Nanobody substitutions against a bacterial HicB-like antitoxin

The site on this bacterial HicB-like antitoxin domain protein poses a mixed chemical problem. Its helices, strands and loops carry many acidic side chains, interspersed with aromatic rings, prolines and exposed backbone. A binder has to cover the nonpolar patches while compensating the polar groups for any water they lose.

Target sequence: MRYIYPAIIHEDPDGLWLEFPDLPGCQAFNDTLDALLSDAAEALECEIVESLAHGDTLPVPRPMASIPATDTSYPTLIRIDADLAKNTRSVKKTLTIPAWLNDRALARGVNFSKVLQEALVAKVV

Starting nanobody (VHH) sequence: QLQLVESGGGLVQAGGSMRLSCAASRNIEYKLVGWHRQAPGKQRELVAKIRGDRPNYADSVKGRFTISRDNTKNTVYLQMNSLKVEDTAVYYCAADLGPIGGIYWGQGTQVTVSS

Predicted complex (target, then binder):
């Protein structure tokens, strides 16, 4: 599931940190920009999965243009493809689908569980 | 919402050790978390905080206290060694969610150090 949120990178004397203005408490910290952005992606995924697992509504991302830069801070966009099953329990479901659809899905290497999860999220979120 | 519950406080002799725990209701791996304390008649003061893998300590507890976290349990710990009578206070767990999110506090746990 794809999500894009603006973030604010802060350049402090002892390192770099990042926060998401629409997701209070979702933060990342590191010494280099490359490591910070990797941690920010992980933090964003964790926050999204936690929020959805608790039945929370995700806020609409604010426009990046609404976030000013300063001498020590600047905005960026963080885009992730979140694994919504991460750190959550799973249940088995036994289903039937038309044989022709099954054959085509197998021929294309479709992940049935992932497709089902994405479709259900679109219906219930 | 994020809820914080402290445990592990109590009575201990000077020179002794104690470990406080703070259980969070949500993942805290990417949050700034820490411990504050308030002695009778004094203002609440920072004891220790941890951001990522980087702890910071008040000068009065450096070398005696250690903050840590276990992200699999959403729990932050404060290991307190070489306890002194002046460490007697109510200890509060806190999560700082930044300027927009504010600070979430636990209910506190009493630590009493007797001579």
């Amino acid at each position: 599931m794809r999500y894009i949120y603006p973030a604010i990178i802060h350049e402090d004397p002892d390192g770099l940190w990042l926060e998401f203005p629409d997701l209070p408490g979702c933060q990342a910290f590191n010494d280099t920009l490359d490591a910070l952005l990797s941690d920010a992606a992980e933090a964003l995924e964790c926050e999204i999965v936690e929020s959805l697992a608790h039945g929370d509504t995700l806020p609409v991302p604010r426009p990046m243009a609404s976030i000013p830069a300063t001498d020590t801070s600047y905005p960026t966009l963080i885009r992730i493809d979140a694994d919504l099953a991460k750190n959550t329990r799973s249940v088995k479901k036994t289903l039937t689908i038309p044989a022709w659809l099954n054959d085509r899905a197998l021929a294309r290497g479709v992940n049935f569980s992932k497709v089902l999860q994405e479709a259900l999220v679109a219906k219930v979120v | 919402q994020l809820q914080l519950v402290e445990s592990g406080g109590g009575l201990v002799q000077a020179g002794g050790s104690m470990r406080l725990s703070c259980a969070a209701s949500r993942n805290i791996e990417y949050k700034l978390v820490g411990w504050h304390r308030q002695a009778p008649g004094k203002q609440r003061e920072l004891v220790a905080k941890i951001r990522g893998d980087r702890p910071n300590y008040a000068d009065s507890v450096k070398g005696r206290f250690t903050i840590s976290r276990d992200n699999t349990k959403n729990t932050v710990y404060l290991q307190m060694n070489s306890l002194k009578v002046e460490d007697t206070a109510v200890y509060y767990c806190a999560a700082d969610l930044g300027p927009i999110g504010g600070i979430y506090w636990g209910q506190g746990t009493q630590v009493t150090v007797s001579s």

All structures and outcomes here are computed rather than measured, and come from scoring the interface of each predicted complex. Residues are numbered sequentially along each chain, without an antibody numbering scheme. Each candidate is built on the running best, which is initially the starting design.

1. E29A, in CDR1, is predicted to diminish binding. Binder Glu29 has no steady contact with the target, yet with alanine there the nanobody cannot be placed reliably. The contacts do not explain the loss, and Glu29 stays.

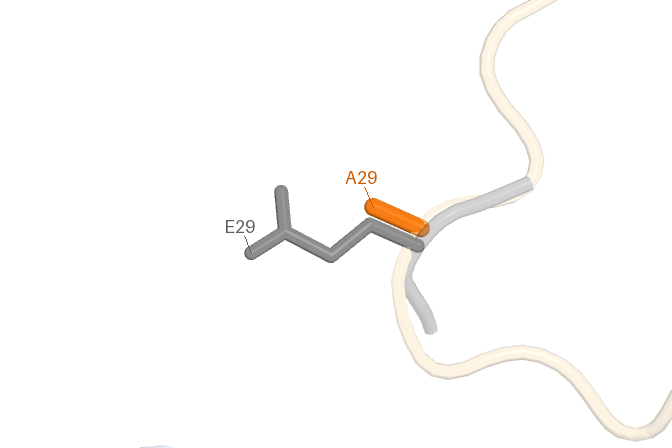
E29A on the earlier design's pose, with the old side chain gray and the new one orange; target residues, blue in close-ups, are too distant to appear here. In every panel, a dashed line is a polar contact in that particular model; a bond that most other predictions lack is treated as absent in the text.

2. D96Y, in CDR3, leaves predicted binding about the same. Binder Asp96 only grazes target Gln27, whereas Tyr96 hydrogen-bonds to it through its own backbone, a bond that needs no aromatic ring. Binder Arg51 also gains a salt bridge with target Asp14. These additions bring no clear advantage, and the substitution is not kept.

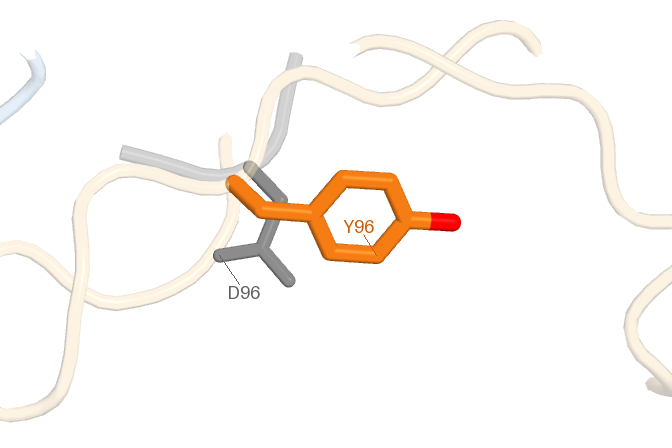
Close-up of D96Y, with no target residue near enough to be drawn.

3. With K31Y in CDR1 and I103S in CDR3, the candidate is expected to be a far weaker binder. Binder Lys31 forms a salt bridge with Glu47 on a target helix, while binder Ile103 has no lasting partner. The substituted nanobody has no dependable position on the target. Losing the charge pair is a plausible cause, though this candidate cannot separate the substitutions. Neither is retained.

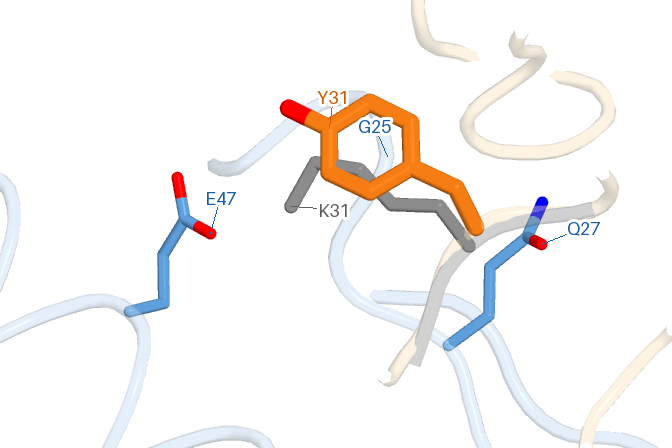
K31Y on the earlier pose, with target Gly25, Gln27 and Glu47.

4. The CDR1 substitution R26H is far inferior by the score. Binder Arg26 lies against target His54, hydrogen-bonds to it and makes a salt bridge with target Asp56. With histidine, the modelled complex becomes uncertain. Being shorter and mostly neutral, histidine probably cannot reach past the target's ring to pair with the acid. The starting design remains the running best.

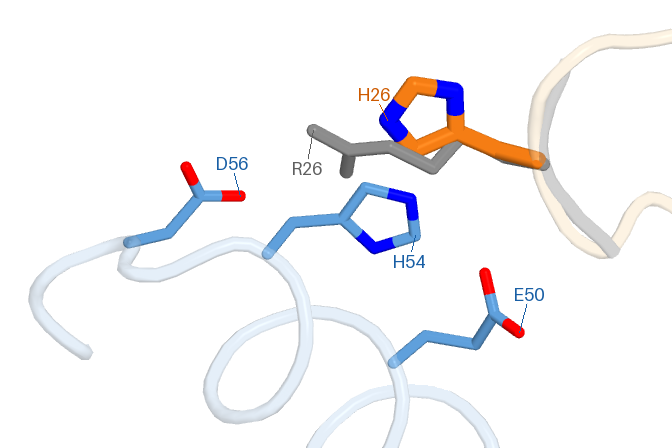
R26H on the earlier pose, with target Glu50, His54 and Asp56.

5. I100E, in CDR3, is predicted to boost binding. Binder Ile100 rests against target Pro21, and Glu100 trades that nonpolar contact for a salt bridge with Arg62 in a target loop. Elsewhere, binder Arg51 gains a hydrogen bond to target Gln27, and binder Arg54 settles against target Phe29. An acid seems to suit this position because its local partner is basic, even though the site is acidic overall. This candidate becomes the running best.

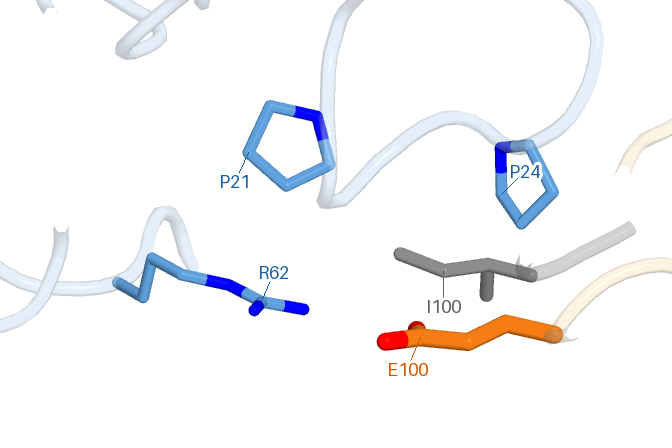
Close-up of I100E with target Pro21, Pro24 and Arg62.

6. The candidate carrying Y30R in CDR1 is predicted to bind much more weakly. Binder Tyr30 lies across the target's helical Glu42, Ala43 and Cys46, hydrogen-bonds to that glutamate, and pairs backbone to backbone with target Gln27. The arginine version yields no trustworthy arrangement. Although arginine could in principle pair with nearby acids, its flexible, charged chain is probably a poor replacement for a flat ring against the helix. Tyr30 stays.

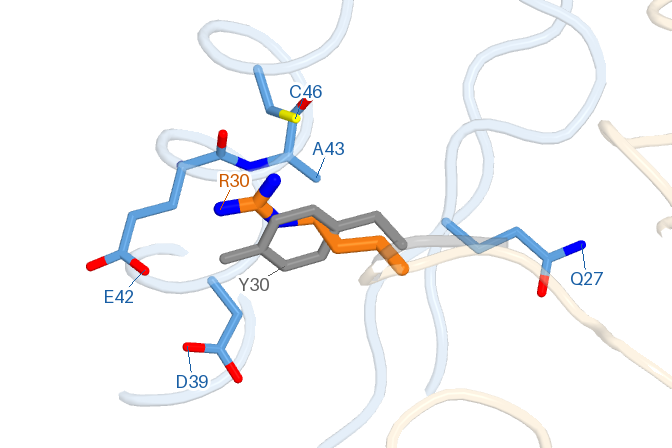
Y30R on the earlier pose, with target Gln27, Asp39, Glu42, Ala43 and Cys46.

7. R51N, in CDR2, is predicted to diminish binding sharply. In the running best, binder Arg51 leans on Trp17 and Phe29 of the target's strands and hydrogen-bonds to target Gln27. No contacts can be assigned with confidence to Asn51. Asparagine offers hydrogen bonds too, but likely lacks the reach and broad cationic face that suit these aromatic rings. Arg51 is retained.

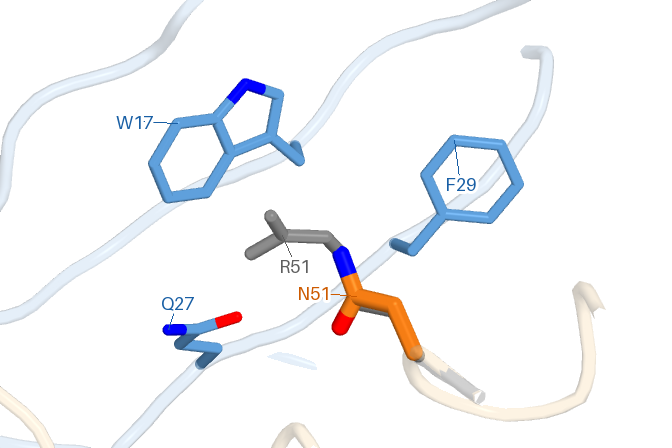
R51N on the earlier pose, with target Trp17, Gln27 and Phe29.

8. With R26M in CDR1, a much weaker binder is expected. Binder Arg26 still contacts target His54 and pairs with target Asp56, while the methionine candidate has no well-defined placement. Methionine is long and flexible but uncharged. Together with the histidine result, this suggests that the position needs both reach and positive charge, and arginine stays.

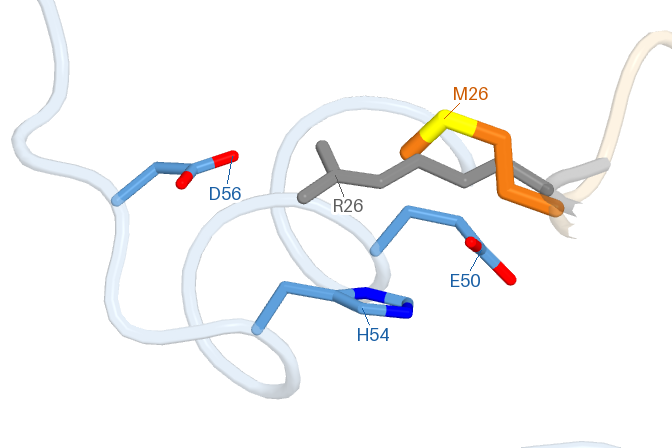
R26M on the earlier pose, with target Glu50, His54 and Asp56.

9. Combining L32P in CDR1 with G101W in CDR3 gives a candidate far inferior by the score. Beforehand, binder Leu32 just brushes target Gln27, as binder Gly101 does target Pro24. Afterwards the binding geometry is unresolved. Proline restricts the backbone and removes its amide hydrogen, and tryptophan might fit poorly, but the loss cannot be assigned to either. Both are dropped.

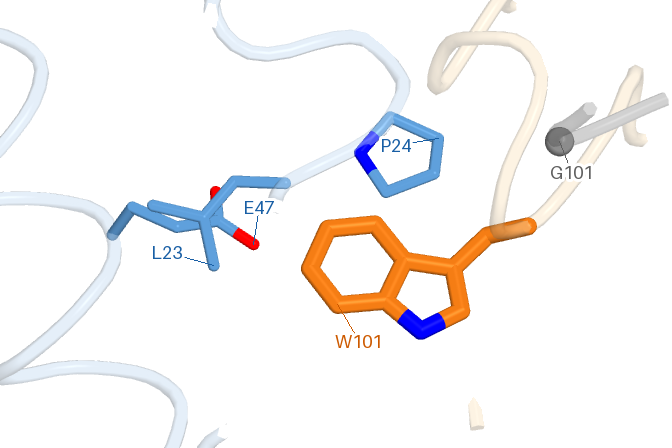
G101W on the earlier pose, with target Leu23, Pro24 and Glu47.

10. With L32T in CDR1 and P55T in CDR2, the candidate is predicted to bind more tightly. Where binder Leu32 hardly meets target Gln27, Thr32 hydrogen-bonds to it through both backbone and side chain, as suits a small hydroxyl residue beside an amide. Binder position 55 has no steady target contact before or after. Binder Arg54 shifts its hydrogen bond from the backbone of target Asp14 to that of target Asn30, and binder Arg51 loses its contacts with target Trp17 and Gln27. The new bonds may contribute, but so may replacing proline in CDR2. Both substitutions join I100E in the running best.

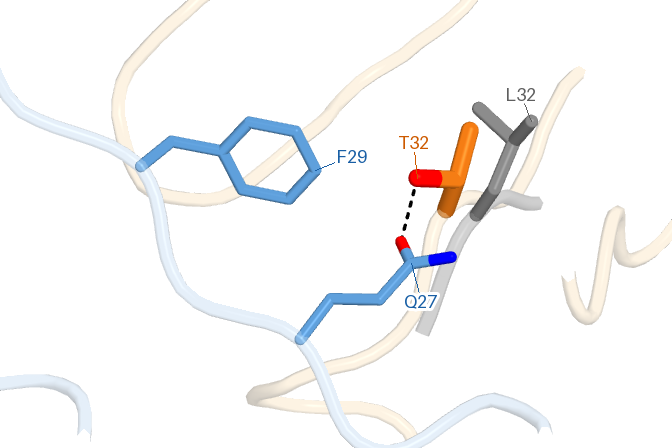
Close-up of L32T with target Gln27 and Phe29.

11. T32V and V33M, both in CDR1, leave the candidate roughly level by the score. Binder Val32 resembles threonine in shape but has no hydroxyl, and the hydrogen bonds to target Gln27 give way to a glancing contact. Neither valine nor methionine at binder position 33 steadily engages the target. Binder Pro99 now lies against target Glu19, while binder Arg54 loses its bond to the backbone of target Asn30. Either the changes offset each other or the threonine's bonds matter little. The running best keeps Thr32 and Val33.

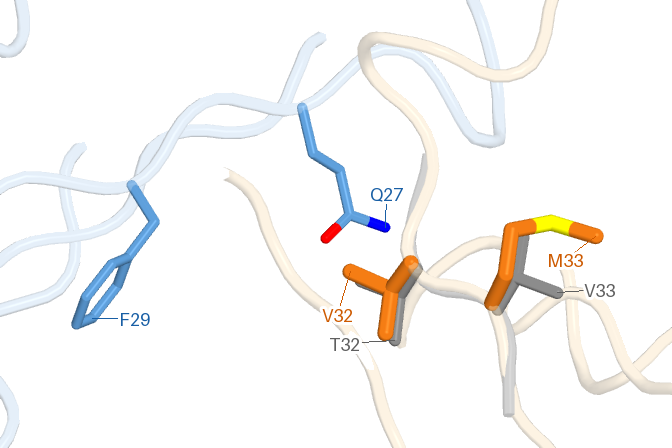
Close-up of T32V and V33M with target Gln27 and Phe29.

12. K31Y alone, in CDR1, is predicted to diminish binding greatly. Binder Lys31 pairs with target Glu47, and once it becomes tyrosine the nanobody again lacks a reliable placement. This substitution is therefore damaging without I103S, most likely because a neutral ring cannot replace the positive charge facing the acid. Lys31 stays.

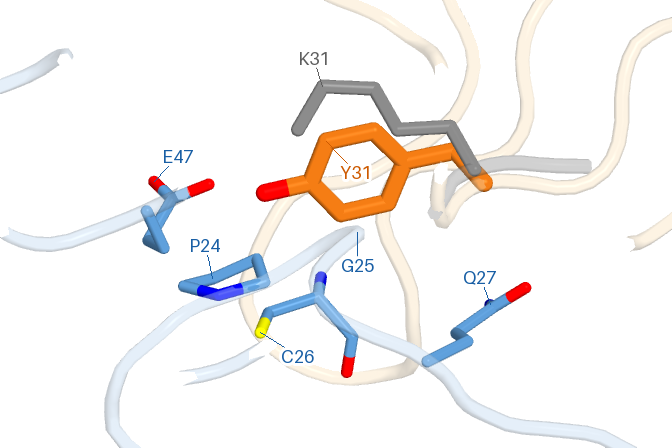
K31Y on the earlier pose, with target Pro24, Gly25, Cys26, Gln27 and Glu47.

13. The CDR3 substitution G98R is expected to make a far weaker binder. Binder Gly98 lightly touches target Glu19 and Gln27, and no convincing complex emerges with arginine. Despite the nearby acid, there may be too little room for a long side chain, or the loop may need glycine's backbone freedom. The running best is unchanged.

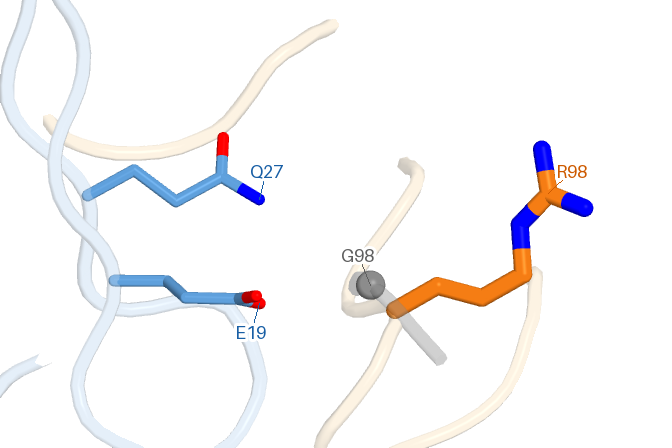
G98R on the earlier pose, with target Glu19 and Gln27.

14. G101Y, in CDR3, is superior by the score. Binder Gly101 scarcely reaches target Pro24, whereas Tyr101 sits against it and hydrogen-bonds to the backbone of target Pro21. Binder Arg54 also regains its bond to the backbone of target Asp14. Tyrosine plausibly suits this target loop by offering both a ring to cover proline and a hydroxyl for an exposed carbonyl. G101Y is carried forward.

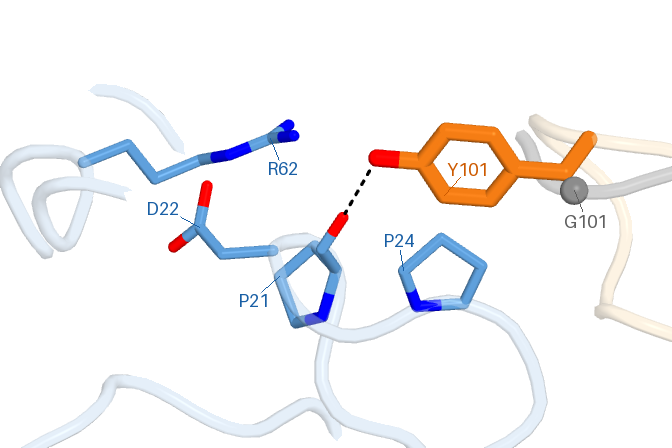
Close-up of G101Y with target Pro21, Asp22, Pro24 and Arg62.

15. With Y30R in CDR1 and Y101D in CDR3, the nanobody is predicted to bind far more weakly. Binder Tyr30 covers the target helix around Ala43, and binder Tyr101 engages target Pro21 and Pro24. With both rings replaced by charged groups, the interface cannot be modelled with confidence. Y30R is already strongly unfavorable alone, so the effect of Asp101 remains unknown. Both tyrosines stay.

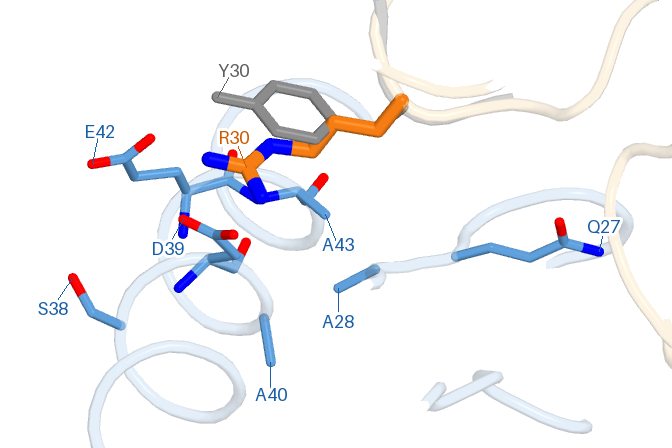
Y30R on the earlier pose, with target residues including Gln27, Asp39, Glu42 and Ala43.

16. R54Q, in CDR2, is predicted to diminish binding substantially. Binder Arg54 makes a salt bridge with target Asp31 and a hydrogen bond to the backbone of target Asp14, while the glutamine candidate's position is left in doubt. Shorter and neutral, glutamine probably cannot link these acidic loops in the same way. Arg54 is kept.

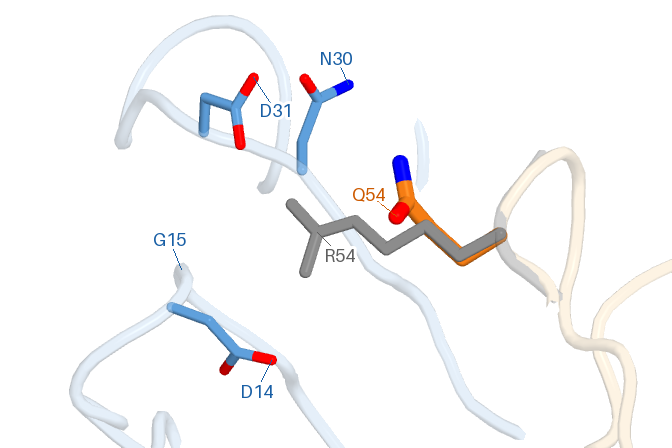
R54Q on the earlier pose, with target Asp14, Gly15, Asn30 and Asp31.

The best design overall is candidate 14, which carries L32T, P55T, I100E and G101Y. It is far superior to the start by the score, and its interface is predicted with confidence.

Final sequence: QLQLVESGGGLVQAGGSMRLSCAASRNIEYKTVGWHRQAPGKQRELVAKIRGDRTNYADSVKGRFTISRDNTKNTVYLQMNSLKVEDTAVYYCAADLGPEYGIYWGQGTQVTVSS

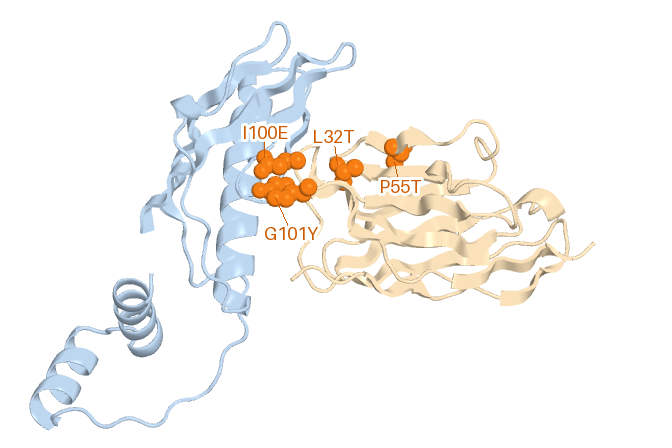
The whole final complex, with the target pale blue, the binder pale orange and the side chains that differ from the start as orange spheres.

Against this target, the predictions favor long, positively charged side chains facing the acids: binder Arg26 at target Asp56 and His54, binder Lys31 at target Glu47, binder Arg51 at target Asp14 and Phe29, and binder Arg54 at target Asp31. The preference reverses at binder position 100, where glutamate meets target Arg62.

They also favor tyrosine where a ring can cover the surface and a hydroxyl can find a partner, at binder position 30 against the target helix and at 101 against target Pro24. Binder Asn27, beside target Cys46 and Glu50, and binder Leu97, beside target Pro24 and Gly25, add close contacts and backbone hydrogen bonds, though neither is varied here. Binder Thr32 complements target Gln27, but its benefit is seen only together with P55T, and valine does about as well when accompanied by V33M.

The predictions disfavor neutral replacements for the basic contact residues, arginine at binder positions 30 or 98, and the pairing of L32P with G101W. Having little contact does not make a position free to change, since substitutions at binder Glu29 and Gly98 both reduce predicted binding.